Reshaping a nanobody against an AlpA family transcriptional regulator

The target, an AlpA family transcriptional regulator from an unclassified Acidovorax: MHASSAIEASGTRILRLPDTLKKTGLSKSGIYQRIRARTFPQPVRLGARAVGFVEREVDAFLSELMAKRTHAEGAKR

The starting nanobody, numbered sequentially: QVQLVESGGGLVQAGGSLRLSCAASGRTFSTYNMAWFRQAPGKEREFVAAVVFNSITFYADSVKGRFTISRDNAKNTVFLQMNSLKPEDTAVYYCAAADFDYDIGDPSDAEYWGQGTQVTVSS

Modelled complex:
């Protein structure tokens, strides 16, 4: 992730926690535990009193989960 | 269930410092955002500071630069270091464990509250 968040933000979507829960299917406690363990995208500060998640990073997390399923099934590619 | 107990309040002269502590019971401490609120007599409870996702801190404008929130997950404790205290900082200070879905600092997002500790700043 080299591109600056300011430039990426013009084409990048930020998810607030409720939309992140909906997209991932994870529970709130599941997300908090993964953030602490650094196994989920770290939140970004959006302003004086707001945080969110970069959607592209959440999508990458989901892709990584799908790749693990393929690896466990013997990677047919 | 989470129980929160504040300590470290007291009487201090203007310009002085205090360090508040909030001890949390139970193993769920690390899954909450932790915050300090305060309530002066006759006023609504107001946001002071929060630590979100273990590392991101927020402060009310009135305390920024003077107060510092920190957390020690190993001790299940949140601290509020209060420097350069002013008479308007006089209040009961409450620790809260909260889920801030959108904006940080809404008291309705707190699931658990401590019983509060009094801070009195004399001029």
């Amino acid at each position: 992730m080299h591109a600056s968040s300011a430039i990426e933000a013009s084409g990048t979507r930020i998810l607030r926690l409720p939309d992140t829960l909906k997209k991932t299917g994870l529970s709130k406690s599941g997300i908090y535990q993964r953030i602490r363990a650094r196994t989920f995208p770290q939140p970004v500060r959006l302003g004086a009193r707001a945080v969110g998640f970069v959607e592209r990073e959440v999508d990458a997390f989901l892709s990584e989960l799908m790749a693990k399923r393929t690896h466990a099934e013997g990677a047919k590619r | 269930q989470v129980q929160l107990v504040e300590s470290g309040g007291g009487l201090v002269q203007a310009g002085g410092s205090l360090r508040l502590s909030c001890a949390a019971s139970g193993r769920t401490f690390s899954t909450y955002n932790m915050a300090w609120f305060r309530q002066a007599p006759g006023k609504e409870r107001e946001f002071v500071a929060a630590v979100v996702f273990n590392s991101i801190t927020f402060y009310a404008d009135s305390v920024k630069g003077r107060f510092t929130i920190s957390r020690d997950n190993a001790k299940n404790t949140v601290f509020l270091q209060m420097n350069s205290l002013k008479p308007e900082d006089t209040a009961v200070y409450y620790c809260a464990a909260a889920d801030f879905d959108y904006d940080i600092g809404d008291p309705s997002d707190a699931e658990y509250w401590g019983q509060g500790t009094q801070v009195t700043v004399s001029s």

All structures and binding outcomes here are computed rather than measured.

Problem 1: Is binding preserved in the F58I/D99P variant of the starting design, our first reference?

Solution: No, predicted binding is greatly reduced. In the reference, CDR2's Phe58 lies against the target's Arg45 and Ala48 through Val51, while CDR3's Asp99 forms a salt bridge with target Lys28. The variant gives up both ring and charge and has no reliable pose. Either substitution could be responsible.

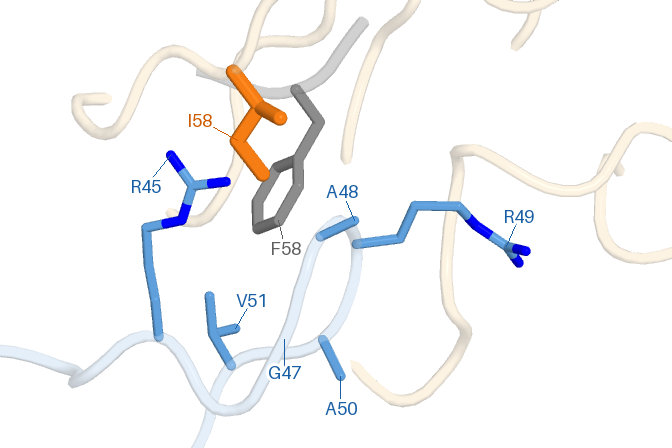
F58I beside target Arg45 and Gly47 through Val51, with the old side chain gray, the new one orange and target residues blue. Only one of the repeated predictions is pictured each time, with dashes for its possible hydrogen bonds; a bond that most other predictions lack is treated as absent in the text.

Problem 2: Does the S30G variant lose affinity for the target?

Solution: No, predicted affinity is about the same. CDR1's Ser30 hydrogen-bonds to target Arg36, whereas glycine only grazes target Tyr32. That bond appears dispensable, but removing it gains nothing, so Ser30 stays.

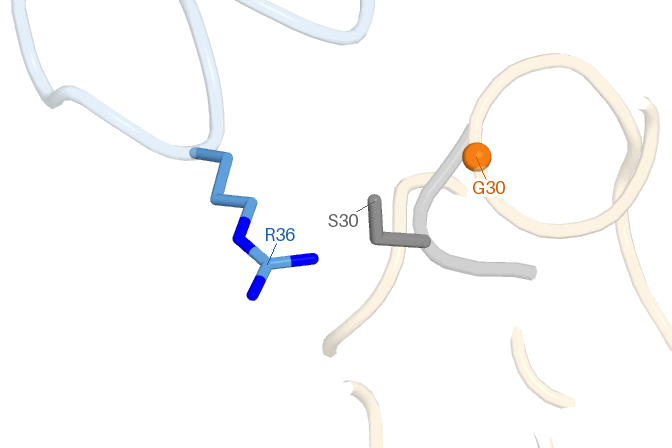
S30G beside target Arg36.

Problem 3: Does Y102F/I104F weaken binding?

Solution: Yes, the model says it does. In CDR3, Tyr102 rests on target Arg16 and Pro18, and Ile104 on target Arg49, each also making a backbone hydrogen bond to its arginine. Phenylalanine could keep such bonds, so the missing hydroxyl or added bulk may matter, but the pose is too uncertain to say.

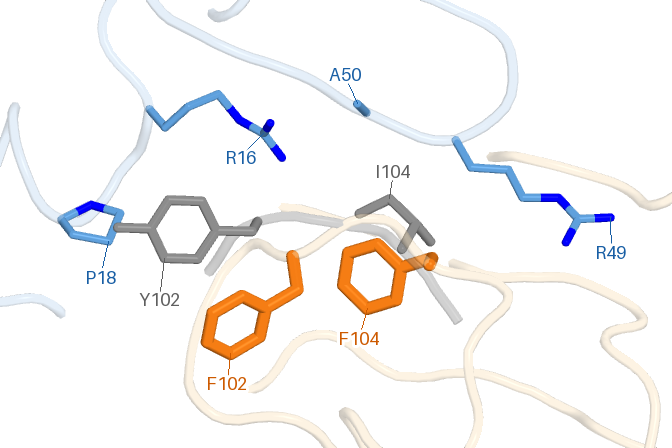
Y102F/I104F with target Arg16, Pro18, Arg49 and Ala50.

Problem 4: Is binding preserved in the F58M variant?

Solution: No, it is predicted to fall, and no dependable pose emerges. Methionine is hydrophobic but flexible, and probably cannot replace the flat face that Phe58 presents to target Arg45 and the loop at Ala48 and Arg49.

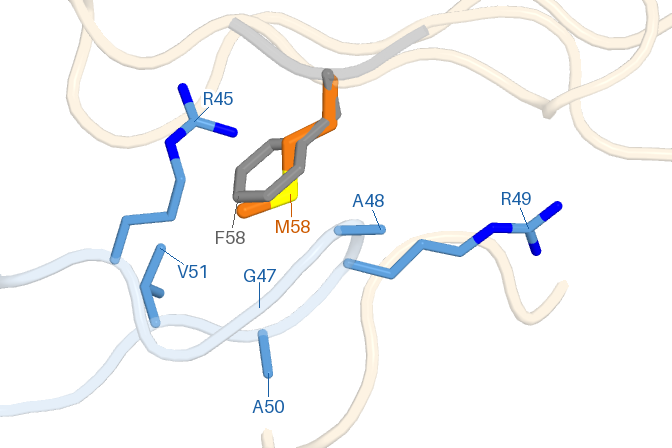
F58M with target Arg45 and Gly47 through Val51.

Problem 5: Does the I104R variant lose affinity for the target?

Solution: Yes, predicted affinity is lost, along with any clear pose. The substitution brings a positive charge to a position that lies against target Arg49, so repulsion is a plausible cause.

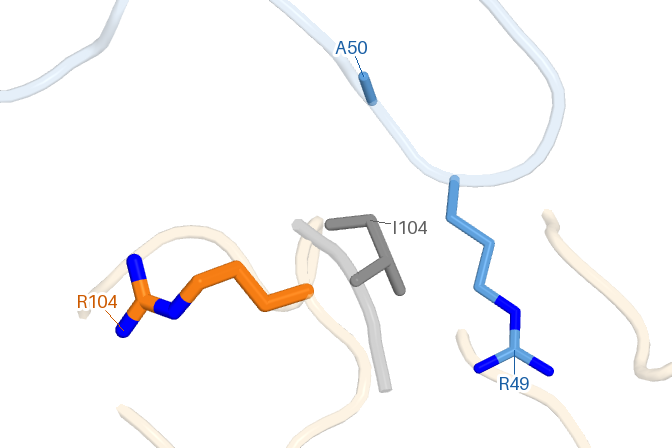
I104R laid onto the reference pose, near target Arg49 and Ala50.

Problem 6: Does F100M weaken binding?

Solution: Yes, predicted binding weakens and the pose becomes uncertain. Phe100 has no consistent target contact in the reference, so contacts don't explain this. Its ring may help shape CDR3.

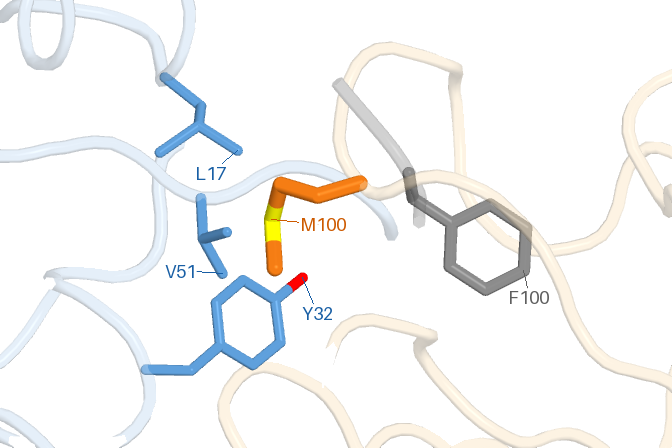
F100M near target Leu17, Tyr32 and Val51.

Problem 7: Is binding preserved in the I56A variant?

Solution: No, predicted binding drops sharply. CDR2's Ile56 covers target Pro43 and Val51, and the variant finds no convincing pose. A lone methyl group is probably too small to bury this hydrophobic patch.

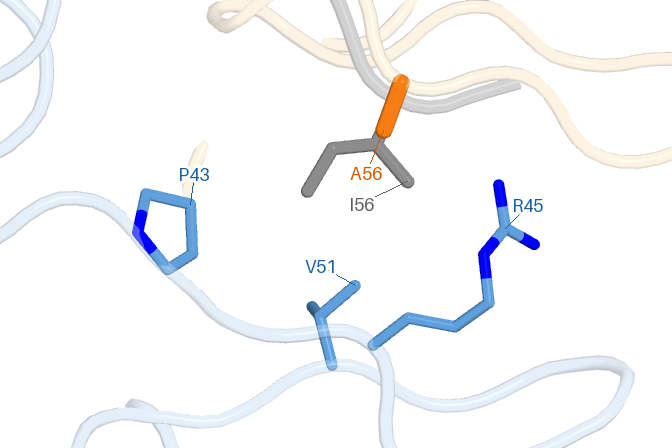
I56A laid onto the reference pose, near target Pro43, Arg45 and Val51.

Problem 8: Does the D99Y variant lose affinity for the target?

Solution: No, it gains predicted affinity. Tyr99 gives up the salt bridge to target Lys28 but lies against Lys28, Ser29 and Tyr32. Elsewhere, binder Ile56 loosens from target Pro43, Phe58 from Ala50, and Asp103 loses its salt bridge to Arg16. The ring's broad contact with the target helix apparently outweighs these losses. This variant becomes the reference.

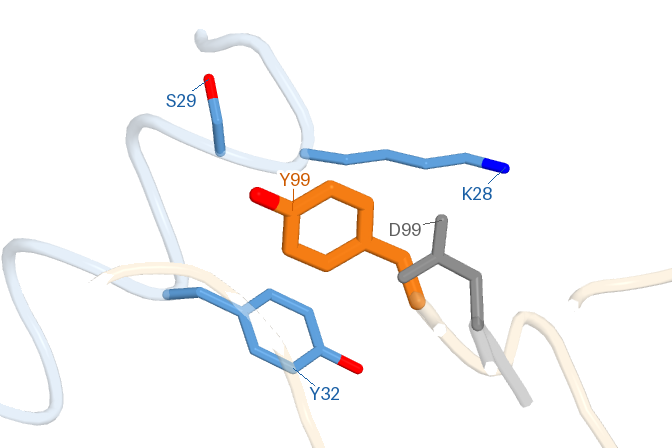
D99Y against target Lys28, Ser29 and Tyr32.

Problem 9: Does Y99T/F100M weaken binding?

Solution: Yes, greatly, in the prediction. The reference has Tyr99 on the target helix and a backbone hydrogen bond from Phe100 to target Tyr32, while the variant cannot be placed reliably. Threonine likely covers less of the helix, but F100M was unfavorable alone, so both may contribute.

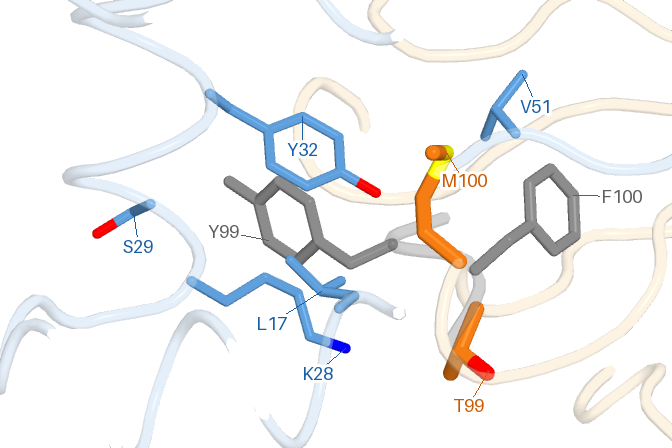
Y99T/F100M with target Leu17, Lys28, Ser29, Tyr32 and Val51.

Problem 10: Is binding preserved in the F53L variant?

Solution: No, modelled binding is reduced. The binder's Phe53, in CDR2, nestles among the target's Tyr32, Ile35, Pro43, Val51 and its own Phe53. Leucine still touches Tyr32, Ile35 and Pro43 but loses the other two, suggesting that it underfills this hydrophobic site.

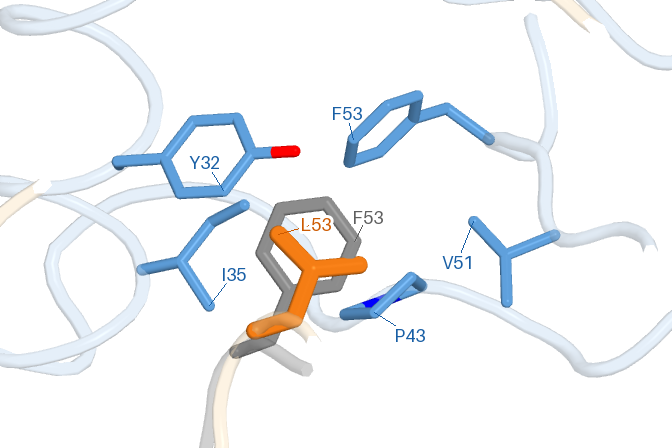
F53L among target Tyr32, Ile35, Pro43, Val51 and Phe53.

Problem 11: Does the I56W variant lose affinity for the target?

Solution: No, its predicted affinity rises. In the current reference, Ile56 only brushes target Pro43, Arg45 and Val51. Tryptophan settles against all of them and Val44 too. Together with the alanine result, this suggests that the patch rewards a large hydrophobic surface. Trp56 joins Tyr99 in the new reference.

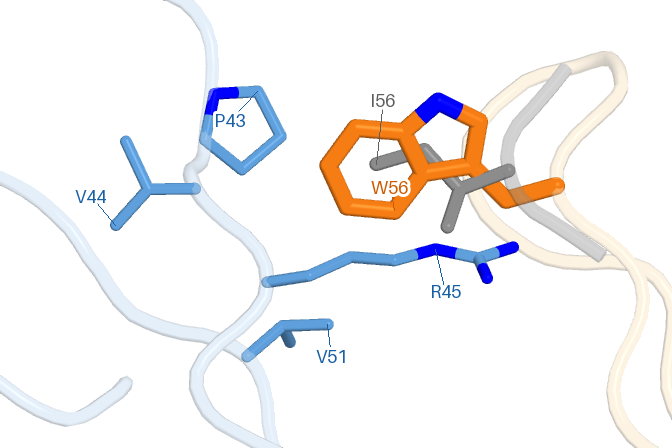
I56W against target Pro43, Val44, Arg45 and Val51.

Problem 12: Does T31M/Y99Q weaken binding?

Solution: Yes, by a large predicted margin. CDR1's Met31 touches target Ser29 just as threonine does. Gln99 keeps target Lys28 and Tyr32 but loses Ser29, and binder Asp103 regains its salt bridge to target Arg16. The missing ring is a likely cause, though T31M is not tested separately.

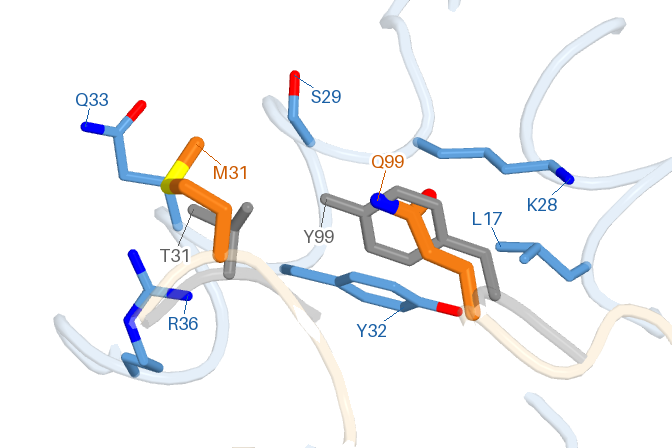
T31M/Y99Q near target Lys28, Ser29, Tyr32, Gln33 and Arg36.

Problem 13: Is binding preserved in the Y99G variant?

Solution: No, it is predicted to be much weaker. Glycine makes only glancing contact with target Leu17, Lys28 and Tyr32. This single substitution isolates the value of the Tyr99 side chain, although added loop flexibility may also hurt.

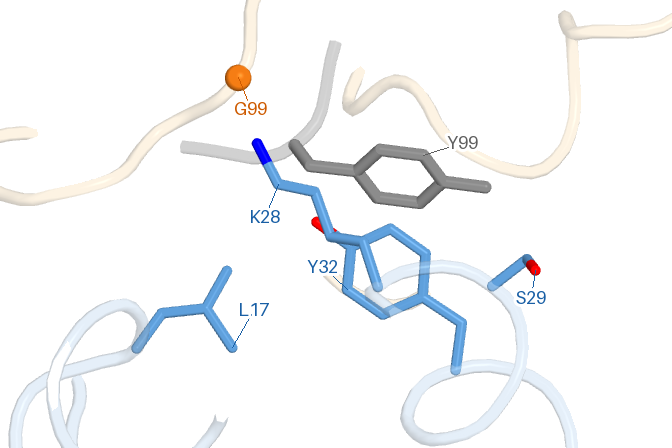
Y99G near target Leu17, Lys28, Ser29 and Tyr32.

Problem 14: Does the W56S/Y99M/F100I variant lose affinity for the target?

Solution: Yes, much of its predicted affinity is lost, and no trustworthy pose remains. It removes Trp56 from the target's Pro43 patch, Tyr99 from the helix, and Phe100, which skims target Leu17 and Tyr32. Each position has been sensitive before, so the loss cannot be assigned to one.

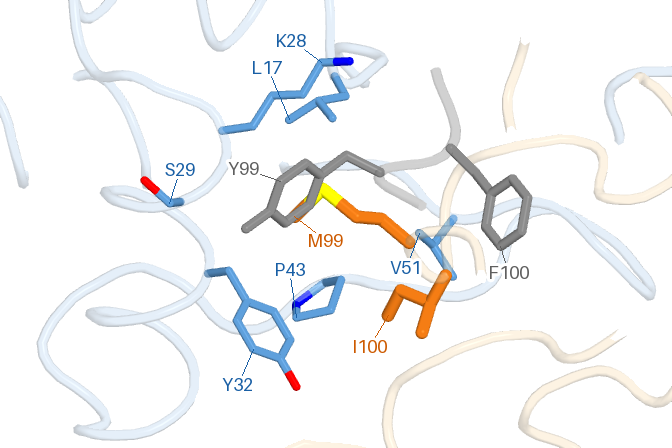
The Y99M/F100I substitutions near target Leu17, Lys28, Ser29, Tyr32, Pro43 and Val51.

Problem 15: Does N33E/N54W/D103Q weaken binding?

Solution: No, it strengthens predicted binding. CDR1's Glu33 keeps asparagine's hydrogen bond and packing with target Tyr32. In CDR2, Trp54 gives up a hydrogen bond to target Arg36 but lies against both Arg36 and Tyr32. Gln103 rests on target Arg49, which aspartate only grazed, and binder Ser30 loses a backbone hydrogen bond to Arg36. This trial alone cannot divide the credit, and all three substitutions enter the reference.

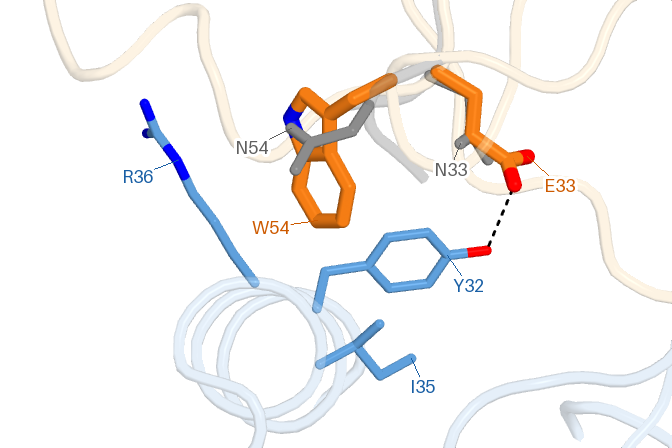
The N33E/N54W substitutions beside target Tyr32, Ile35 and Arg36.

Problem 16: Is binding preserved in the W54E variant?

Solution: No, computed binding is reduced. An acid near target Arg36 sounds attractive, but Glu54 hardly reaches it and loses target Tyr32. Arg36 instead gains a salt bridge with binder Glu33 and backbone hydrogen bonds with binder Ser30 and Tyr32. Meanwhile Glu33 loses its hydrogen bond to target Tyr32, and binder Thr31 and Asp101 slip off target Gln33 and Pro18. The new polar contacts apparently cannot make up for these losses.

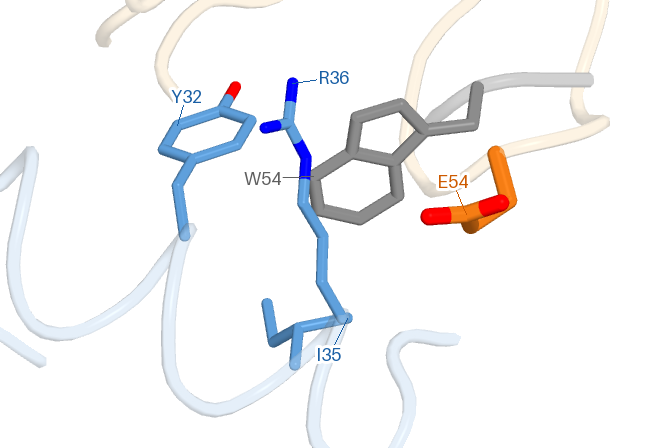
W54E beside target Tyr32, Ile35 and Arg36.

Problem 17: Does the E33N/Q103D variant lose affinity for the target?

Solution: No, it gains predicted affinity and becomes the reference. Asn33 contacts target Tyr32 as glutamate does, and Asp103 only skims target Arg16 and Arg49, so contacts don't explain the gain. These reversions do clarify trial 15: the design now differs from the trial 11 variant only by N54W, so Trp54 is favorable on its own.

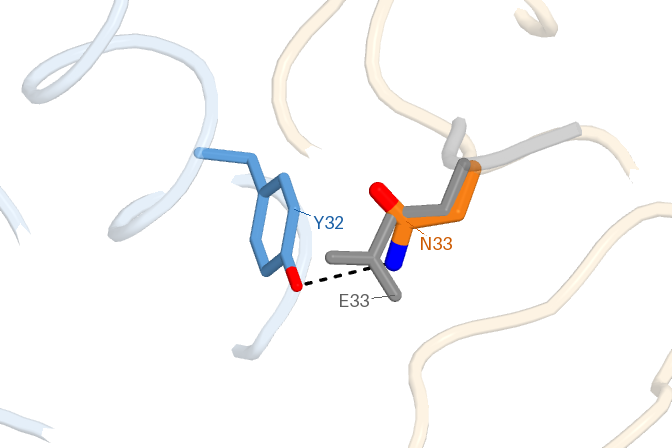
The E33N substitution beside target Tyr32.

Problem 18: Does W54D/I104P weaken binding?

Solution: Yes, severely, according to the model. Asp54 forms a salt bridge with target Arg36 but gives up tryptophan's packing there and on target Tyr32. Pro104 still touches target Arg49, but the backbone hydrogen bond is gone, as expected for a residue without an amide hydrogen. Both changes may contribute.

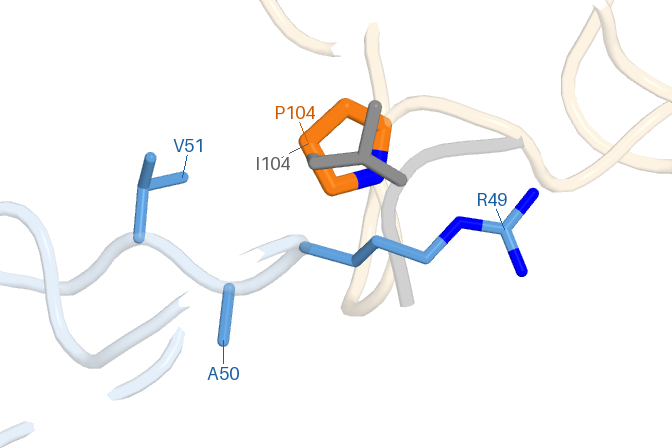
The I104P substitution beside target Arg49, Ala50 and Val51.

The best design overall comes from trial 17. It carries N54W/I56W/D99Y, has a confidently modelled interface, and is predicted to bind far better than the start.

Its sequence: QVQLVESGGGLVQAGGSLRLSCAASGRTFSTYNMAWFRQAPGKEREFVAAVVFWSWTFYADSVKGRFTISRDNAKNTVFLQMNSLKPEDTAVYYCAAAYFDYDIGDPSDAEYWGQGTQVTVSS

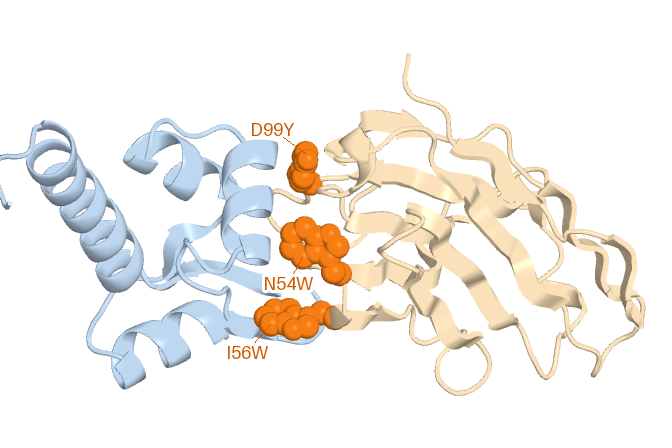
The final complex, with the target pale blue, the binder pale orange and side chains that differ from the start as orange spheres.

For this target, the predictions favor broad aromatic contact. In CDR2, that means Phe53 among the target's Tyr32, Ile35, Pro43 and Val51, Trp54 against Tyr32 and Arg36, Trp56 across Pro43 through Arg45 and Val51, and Phe58 against Arg45, Ala48 and Arg49. In CDR3, they favor Tyr99 along target Lys28, Ser29 and Tyr32, and keeping Phe100 despite its sparse contacts.

Polar contacts surround these rings. Binder Asn33 hydrogen-bonds to target Tyr32, Asp101 pairs with Lys28, and Thr57, Tyr102 and Ile104 make backbone hydrogen bonds to Arg45, Arg16 and Arg49, respectively. Most of these are not tested singly, so keeping them is the cautious choice.

The predictions disfavor shrinking the aromatic side chains, placing arginine at binder position 104 beside target Arg49, and probably proline there too. Although the target surface is rich in arginine and lysine, acids are not automatically the best partners: at binder positions 54 and 99, the modelled complexes favor a ring.